# Minibinder design against a GatB/YqeY domain-containing protein

This site on a GatB/YqeY domain-containing protein from Eubacteriales mixes exposed hydrophobic side chains with lysines and arginines on a mostly helical surface. A binder has to cover the nonpolar parts while accommodating the positive charges beside them.

Target sequence: MSLRERLNQDLKDAMRAKDQARMTVIRGIKAAILEAETKSQRTTLDEDAIIGVIAKEVKERKETLPEFERGGRLDLVEKLQTEIHILEEYLPTPLTPEEVQALIAEAIRETGASGPRDMGRVMGWLSPKIRGRADGRAVSELVKAQLQGA

Starting 84-residue minibinder: DREQLELMLETMVAEEIAILRELIAELRAKIRASTSEEEKERLRDEKAEYREQLRVTRELQAALAERRIAFRDRREARRRRRGR

In silico complex, binder last:
Amino acid sequence: MSLRERLNQDLKDAMRAKDQARMTVIRGIKAAILEAETKSQRTTLDEDAIIGVIAKEVKERKETLPEFERGGRLDLVEKLQTEIHILEEYLPTPLTPEEVQALIAEAIRETGASGPRDMGRVMGWLSPKIRGRADGRAVSELVKAQLQGA
Amino acid sequence: DREQLELMLETMVAEEIAILRELIAELRAKIRASTSEEEKERLRDEKAEYREQLRVTRELQAALAERRIAFRDRREARRRRRGR
């Protein structure tokens, strides 16, 4: 079952269960997919691109959480945490720090990277393998540190 | 940009209509198969809720189509003035 088919089926299930939060999140995912397809001249997104859309939705919510926490809006914090949990059900299992380090080492070997100017090649190799499983900014900082130490 | 947004909305509205029709058809079949009048009445109430949602969603669909037609007509009228 494709991710699109799964999203449509899950929306029907959420409607049957009257699960408002799940309905809202799934409709938001579908809207984000359509927005991305519209901006790319109606190119249909493949599964990896859809995972990227969902990962972006998670990242944006996680970045907003501290602001609501500082404002004492516990109702909004709980709502965002619920939405993040639902979104993460569509993402692959997060990589452990050990797995991230192993992938970085493999990327450096496979690309032949020897210094910071090779950053683009290393991240290009890593990007599809970490999509939805690790924070790309955090991984890039780790790669930069290793390339400077090499 | 505005035309792209309205096409996106039309697509989402059409998908919602299709989902609502599927849910209504499922409820119709469940009502037909039920042997409990209490269950049938509950299912009829639920079906009526989806039918109301469908009605409202179809009105939105029609409104979006009217806006697209009106926008196209204004653009063509502007083009005729410039071409003359």

All structures and binding changes were computational predictions, with no measurement to confirm them. Each candidate was made from, and compared with, the best design at that point, called the parent sequence. Mutations always refer to the binder.

## 1. E22P/E26M

On binder helix 1, E22 and E26 formed salt bridges with target K12 and R16, respectively. Replacing them was expected to hurt binding badly. The candidate could not be placed reliably, perhaps because charge pairing was lost and proline disrupts helices.

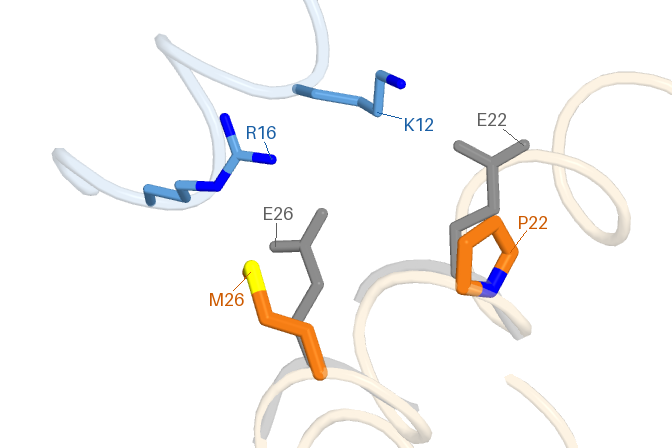
E22P/E26M laid onto the parent's pose near target K12 and R16, with old side chains gray, new ones orange and target residues blue. In every panel, a dashed line is a polar contact in that particular model; only those that persist from model to model count as bonds in the text.

## 2. L20W/E46D

L20 on helix 1 rested against target M15, while E46 on helix 2 had no consistent partner. The pair was expected to help and entered the parent sequence. W20 stayed against M15, and D46 formed a salt bridge with target K18. Binder Y50 also shifted its hydrogen bond from the backbone of target M15 to that of R16. Either the broader ring or the new charge pair could explain the gain.

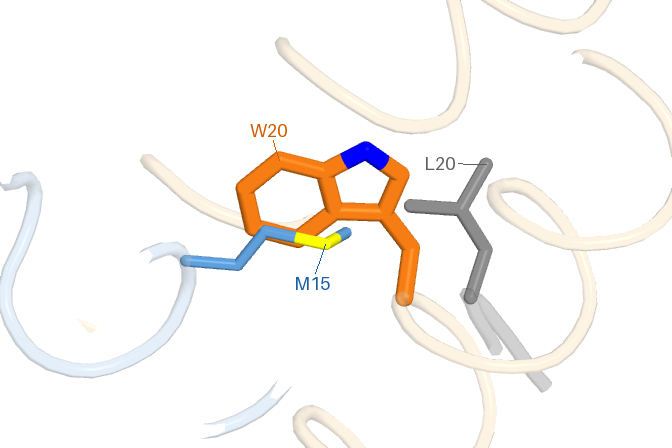
L20W beside target M15.

## 3. E16Y/I19Q

Binder E16 paired with target R27 and touched L11, while I19 lay against target K12 and M15. This candidate was expected to hurt severely. No dependable complex emerged, plausibly because it removed an acid beside arginine and put a polar amide on a nonpolar patch.

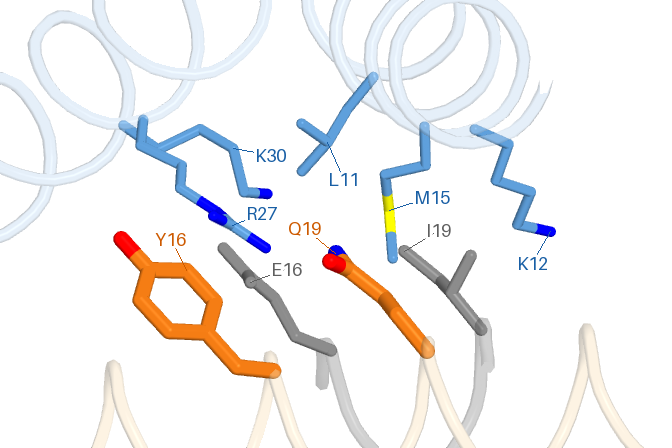
E16Y/I19Q near target L11, K12, M15, R27 and K30.

## 4. E49M/Y50R

On helix 2, E49 made a salt bridge with target K18, and Y50 hydrogen-bonded to the target R16 backbone. A large loss in binding was expected. M49 only grazed K18. R50 bonded to the backbone of target M15 and R16 but brought positive charge close to K18, a likely source of repulsion.

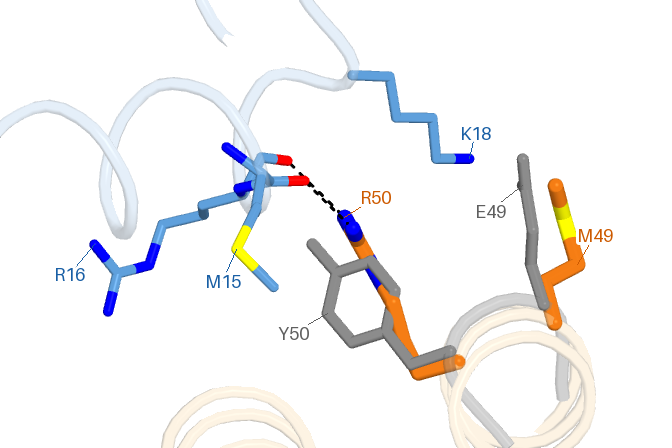
E49M/Y50R beside target M15, R16 and K18.

## 5. M8F/E16D

Binder M8 covered target L34 and E35, and E16 engaged target L11 and R27. The mutations were expected to hurt substantially. F8 retained methionine's partners, while D16 kept the R27 salt bridge but lost the nonpolar contacts. Aspartate may have been too short, although the rigid ring could also have contributed.

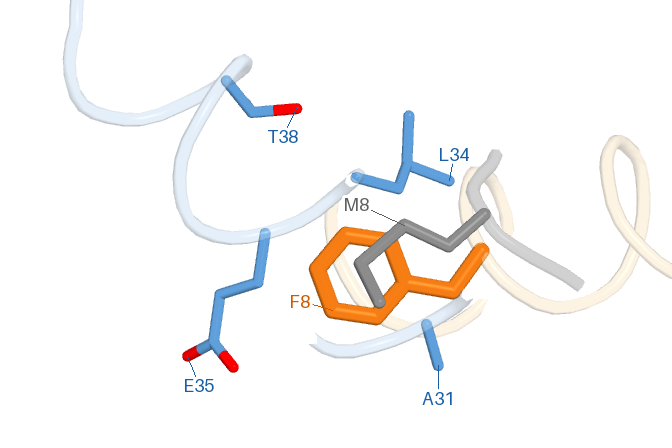
M8F near target A31, L34, E35 and T38.

## 6. M12Q/E26T

Binder M12 sat among target R27, K30, A31 and L34, while E26 paired with target K12 and R16. The change was expected to do considerable harm. The binding position became uncertain, possibly because glutamine suited the hydrophobic patch poorly.

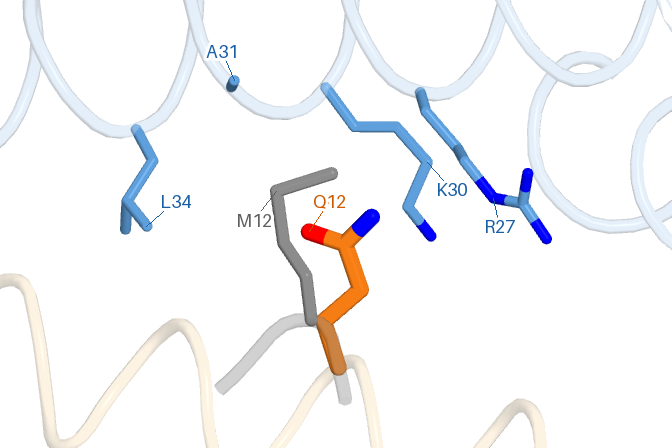
M12Q among target R27, K30, A31 and L34.

## 7. L23N/Y50W

L23 nestled against target K12, M15 and R16, and Y50 bonded to the R16 backbone. Together the mutations were expected to hurt greatly, leaving no trustworthy model of the complex. Asparagine offers little nonpolar surface, and tryptophan may have been too bulky.

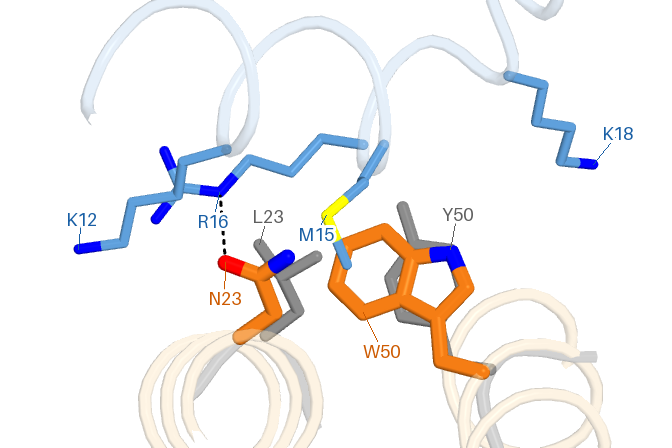
L23N/Y50W near target K12, M15, R16 and K18.

## 8. I19L/L23R

I19 and L23 shared target K12 and M15, with L23 also reaching R16. Binding was expected to suffer heavily. The binder adopted a different pose in which neither new residue held a contact. Arginine beside the basic target residues may have driven the move.

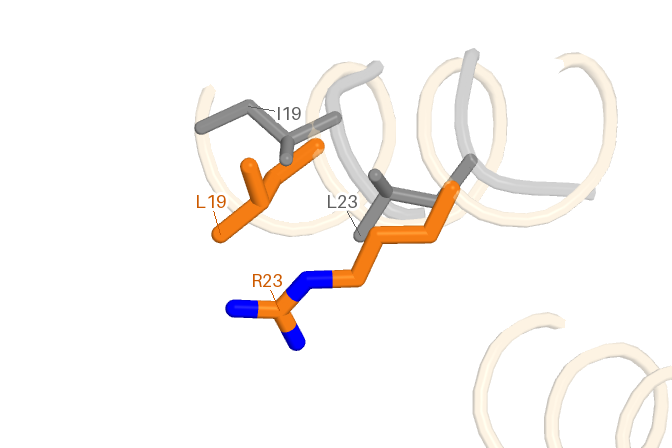
I19L/L23R with the old binder laid onto the new pose and no target residue close enough to draw.

## 9. L23T/E49Q

L23 covered target K12, M15 and R16, while E49 paired with target K18. This combination was expected to hurt. T23 only brushed R16, and Q49 traded the salt bridge for a hydrogen bond. Binder E15 and E22 also lost their salt bridges, so the smaller side chain may have unsettled helix 1.

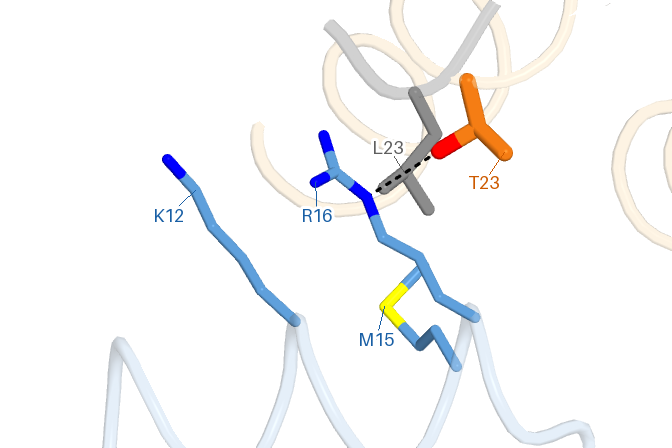
L23T near target K12, M15 and R16.

## 10. Q4T/E22Y

Near the start of helix 1, Q4 touched target T38, and farther along E22 paired with target K12. The candidate was expected to hurt markedly. Both replacements kept those neighbors, but tyrosine could not supply the salt bridge, a plausible cost. Binder I19 also lost K12, and Y50 lost its backbone hydrogen bond.

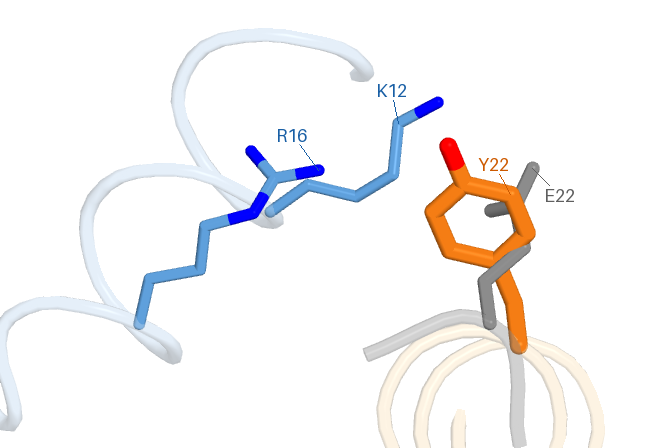
E22Y near target K12 and R16.

## 11. Y50F/V56I

Y50 hydrogen-bonded to the target R16 backbone, whereas V56, also on helix 2, had no lasting target contact. These mutations were expected to help and were carried forward. F50 lay against target R16 and K18, suggesting that nonpolar contact could replace the hydroxyl's bond. I56 remained uninvolved at the interface, though an indirect contribution was possible.

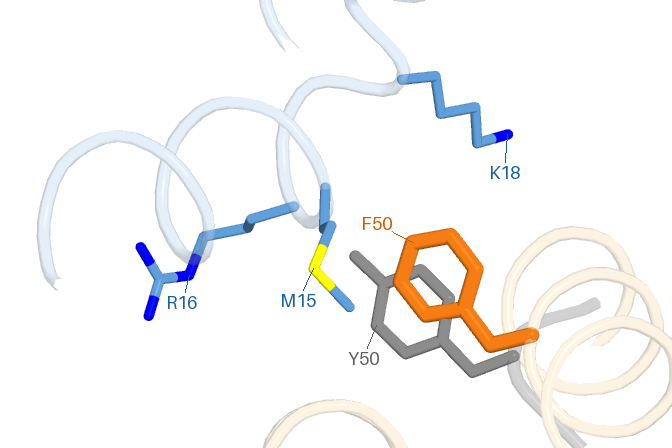
Y50F beside target M15, R16 and K18.

## 12. L23N/F50N

L23 contacted target K12, M15 and R16, and F50 contacted target R16 and K18. Substituting asparagine at both was expected to hurt sharply. No convincing arrangement was found, consistent with the loss of hydrophobic cover from both helices.

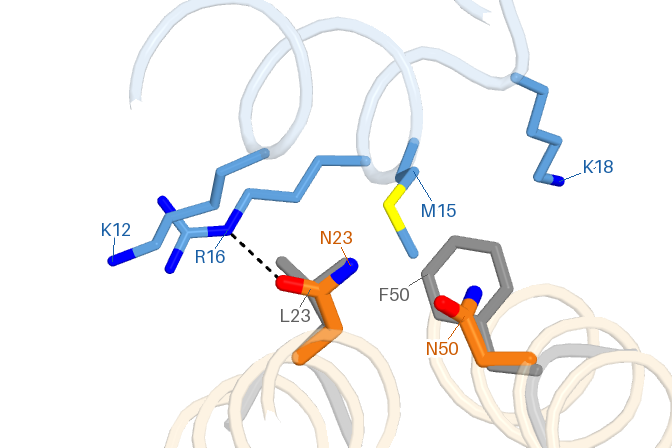
L23N/F50N near target K12, M15, R16 and K18.

## 13. L23A/A25E

L23 spanned target K12, M15 and R16, while nearby A25 had no regular partner. The expected harm to binding was large, and the complex was poorly defined. Alanine was probably too small to fill leucine's place, although A25E was not assessed alone.

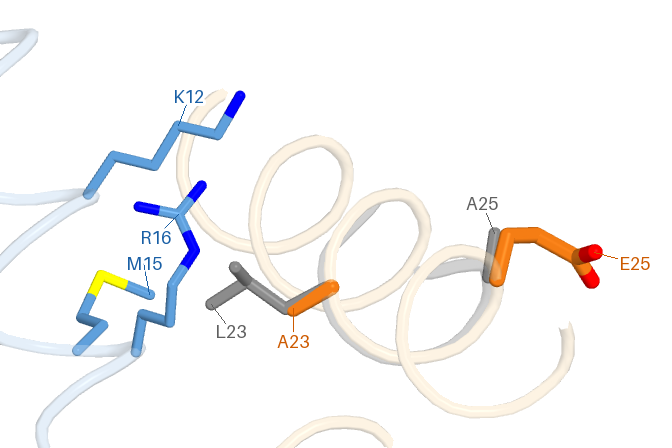
L23A/A25E laid onto the parent's pose near target K12, M15 and R16.

## 14. E22K/E49A

E22 and E49 made salt bridges with target K12 and K18, respectively. Changing both was expected to hurt a great deal. K22 disengaged, A49 scarcely reached K18, and salt bridges from binder E15 to target K30 and binder E26 to target R16 disappeared. Reversing the charge opposite K12 likely contributed.

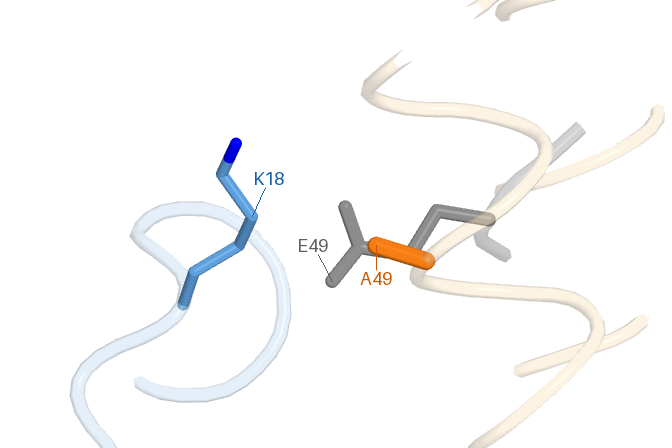
E49A beside target K18.

## 15. E26W/E49W

E26 paired with target K12 and R16, and E49 with target K18. The mutations were expected to make little difference, and the parent sequence stayed. W26 leaned on R16, while W49 lay against target K18 and Q20. Broad rings against these long side chains may have compensated for the lost salt bridges.

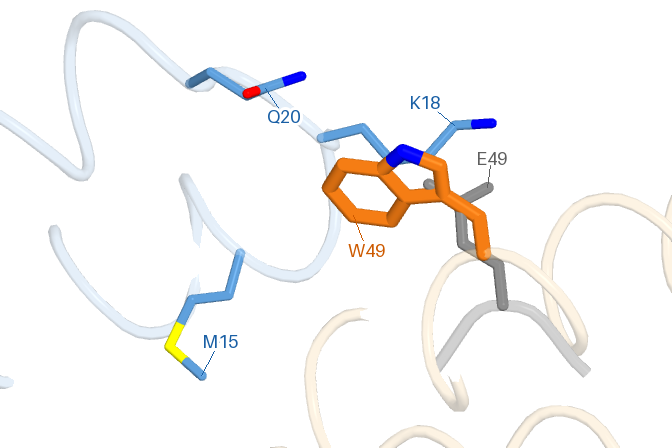
E49W near target M15, K18 and Q20.

## 16. L5R/M12L

On helix 1, L5 skimmed target L34, E35 and T38, while M12 contacted target K30 and L34. The candidate was expected to help and became the parent sequence. R5 held no persistent contact, but L12 reached target A31 as well as K30 and L34. Binder M8, T11 and E16 regained contacts, suggesting a better seated helix, though neither mutation was isolated.

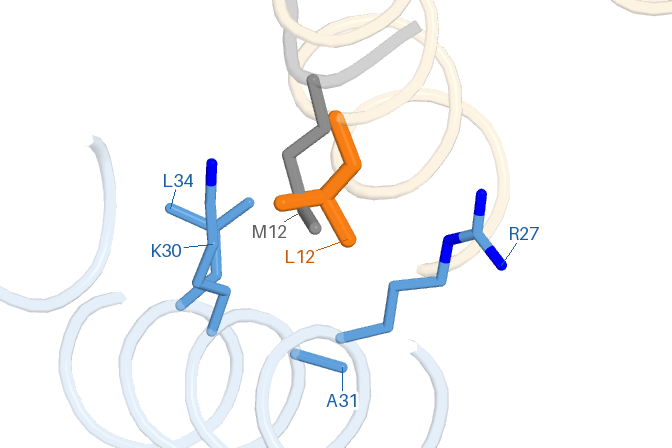
M12L among target R27, K30, A31 and L34.

## 17. L12Y/E16Q

Binder L12 fitted against target K30, A31 and L34, and E16 engaged target L11 and R27. This pair was expected to hurt badly. Its placement was unreliable, perhaps because tyrosine crowded the patch while glutamine removed the charge facing R27.

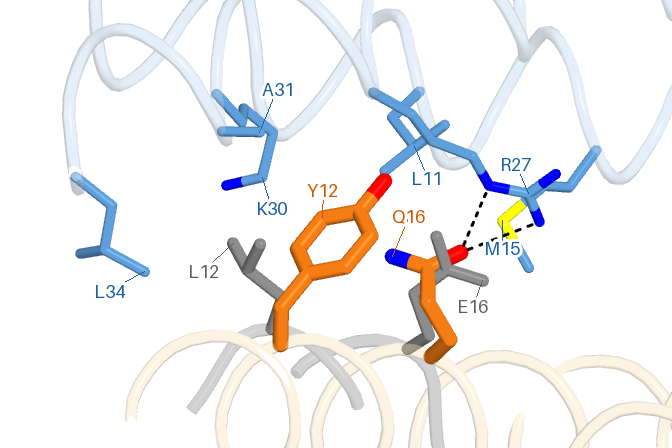
L12Y/E16Q near target L11, M15, R27, K30, A31 and L34.

## 18. L12Y/E22V

Binder L12 contacted target K30, A31 and L34, while E22 paired with target K12. The mutations were expected to hurt. Y12 kept K30 and L34 but lost A31, and V22 had no stable partner. A new salt bridge from binder R5 to target E35 apparently did not compensate. The milder loss than in candidate 17 hinted that E16Q was costlier than E22V.

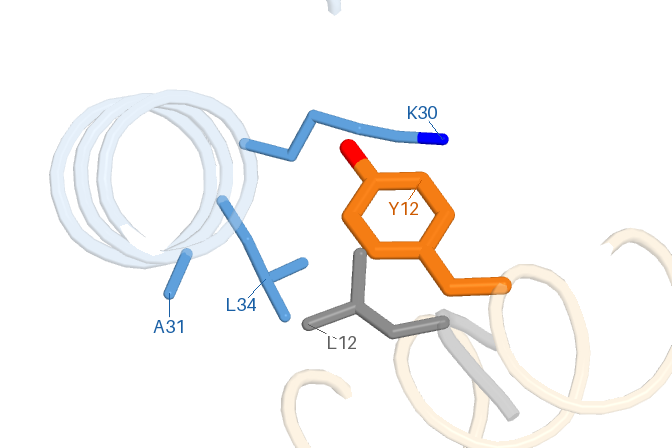
L12Y near target K30, A31 and L34.

## The final design

Candidate 16 was the best overall, carrying L5R/M12L/L20W/E46D/Y50F/V56I. It was predicted to bind far better than the starting design, with a confidently modelled interface.

Final sequence: DREQRELMLETLVAEEIAIWRELIAELRAKIRASTSEEEKERLRDDKAEFREQLRITRELQAALAERRIAFRDRREARRRRRGR

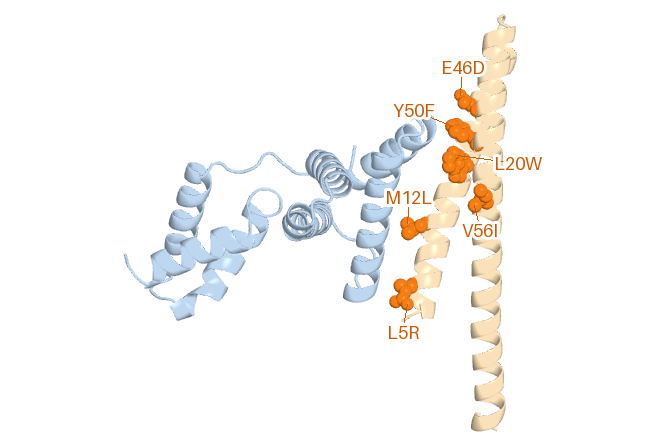
The final complex, with the target pale blue, the binder pale orange and side chains that differ from the start as orange spheres.

## What the target wants from a binder

The predictions favored a hydrophobic stripe along binder helix 1: M8 and L12 against target L34, and I19, W20 and L23 around target M15. Acids flanked it, with binder E15, E16 and E22 facing target K30, R27 and K12. On helix 2, the favored design placed D46 beside target K18 and a plain aromatic ring, F50, against target R16 and K18. Binder positions 26 and 49 tolerated either glutamates or a pair of tryptophans.

Because mutations came in pairs, individual preferences remain inferences. The predictions argued against small or polar residues at binder position 23, glutamine or tyrosine at 12, and replacing glutamate at 16 or 22. They also disfavored positive charge at binder positions 22, 23 and 50, next to the target's own lysines and arginines.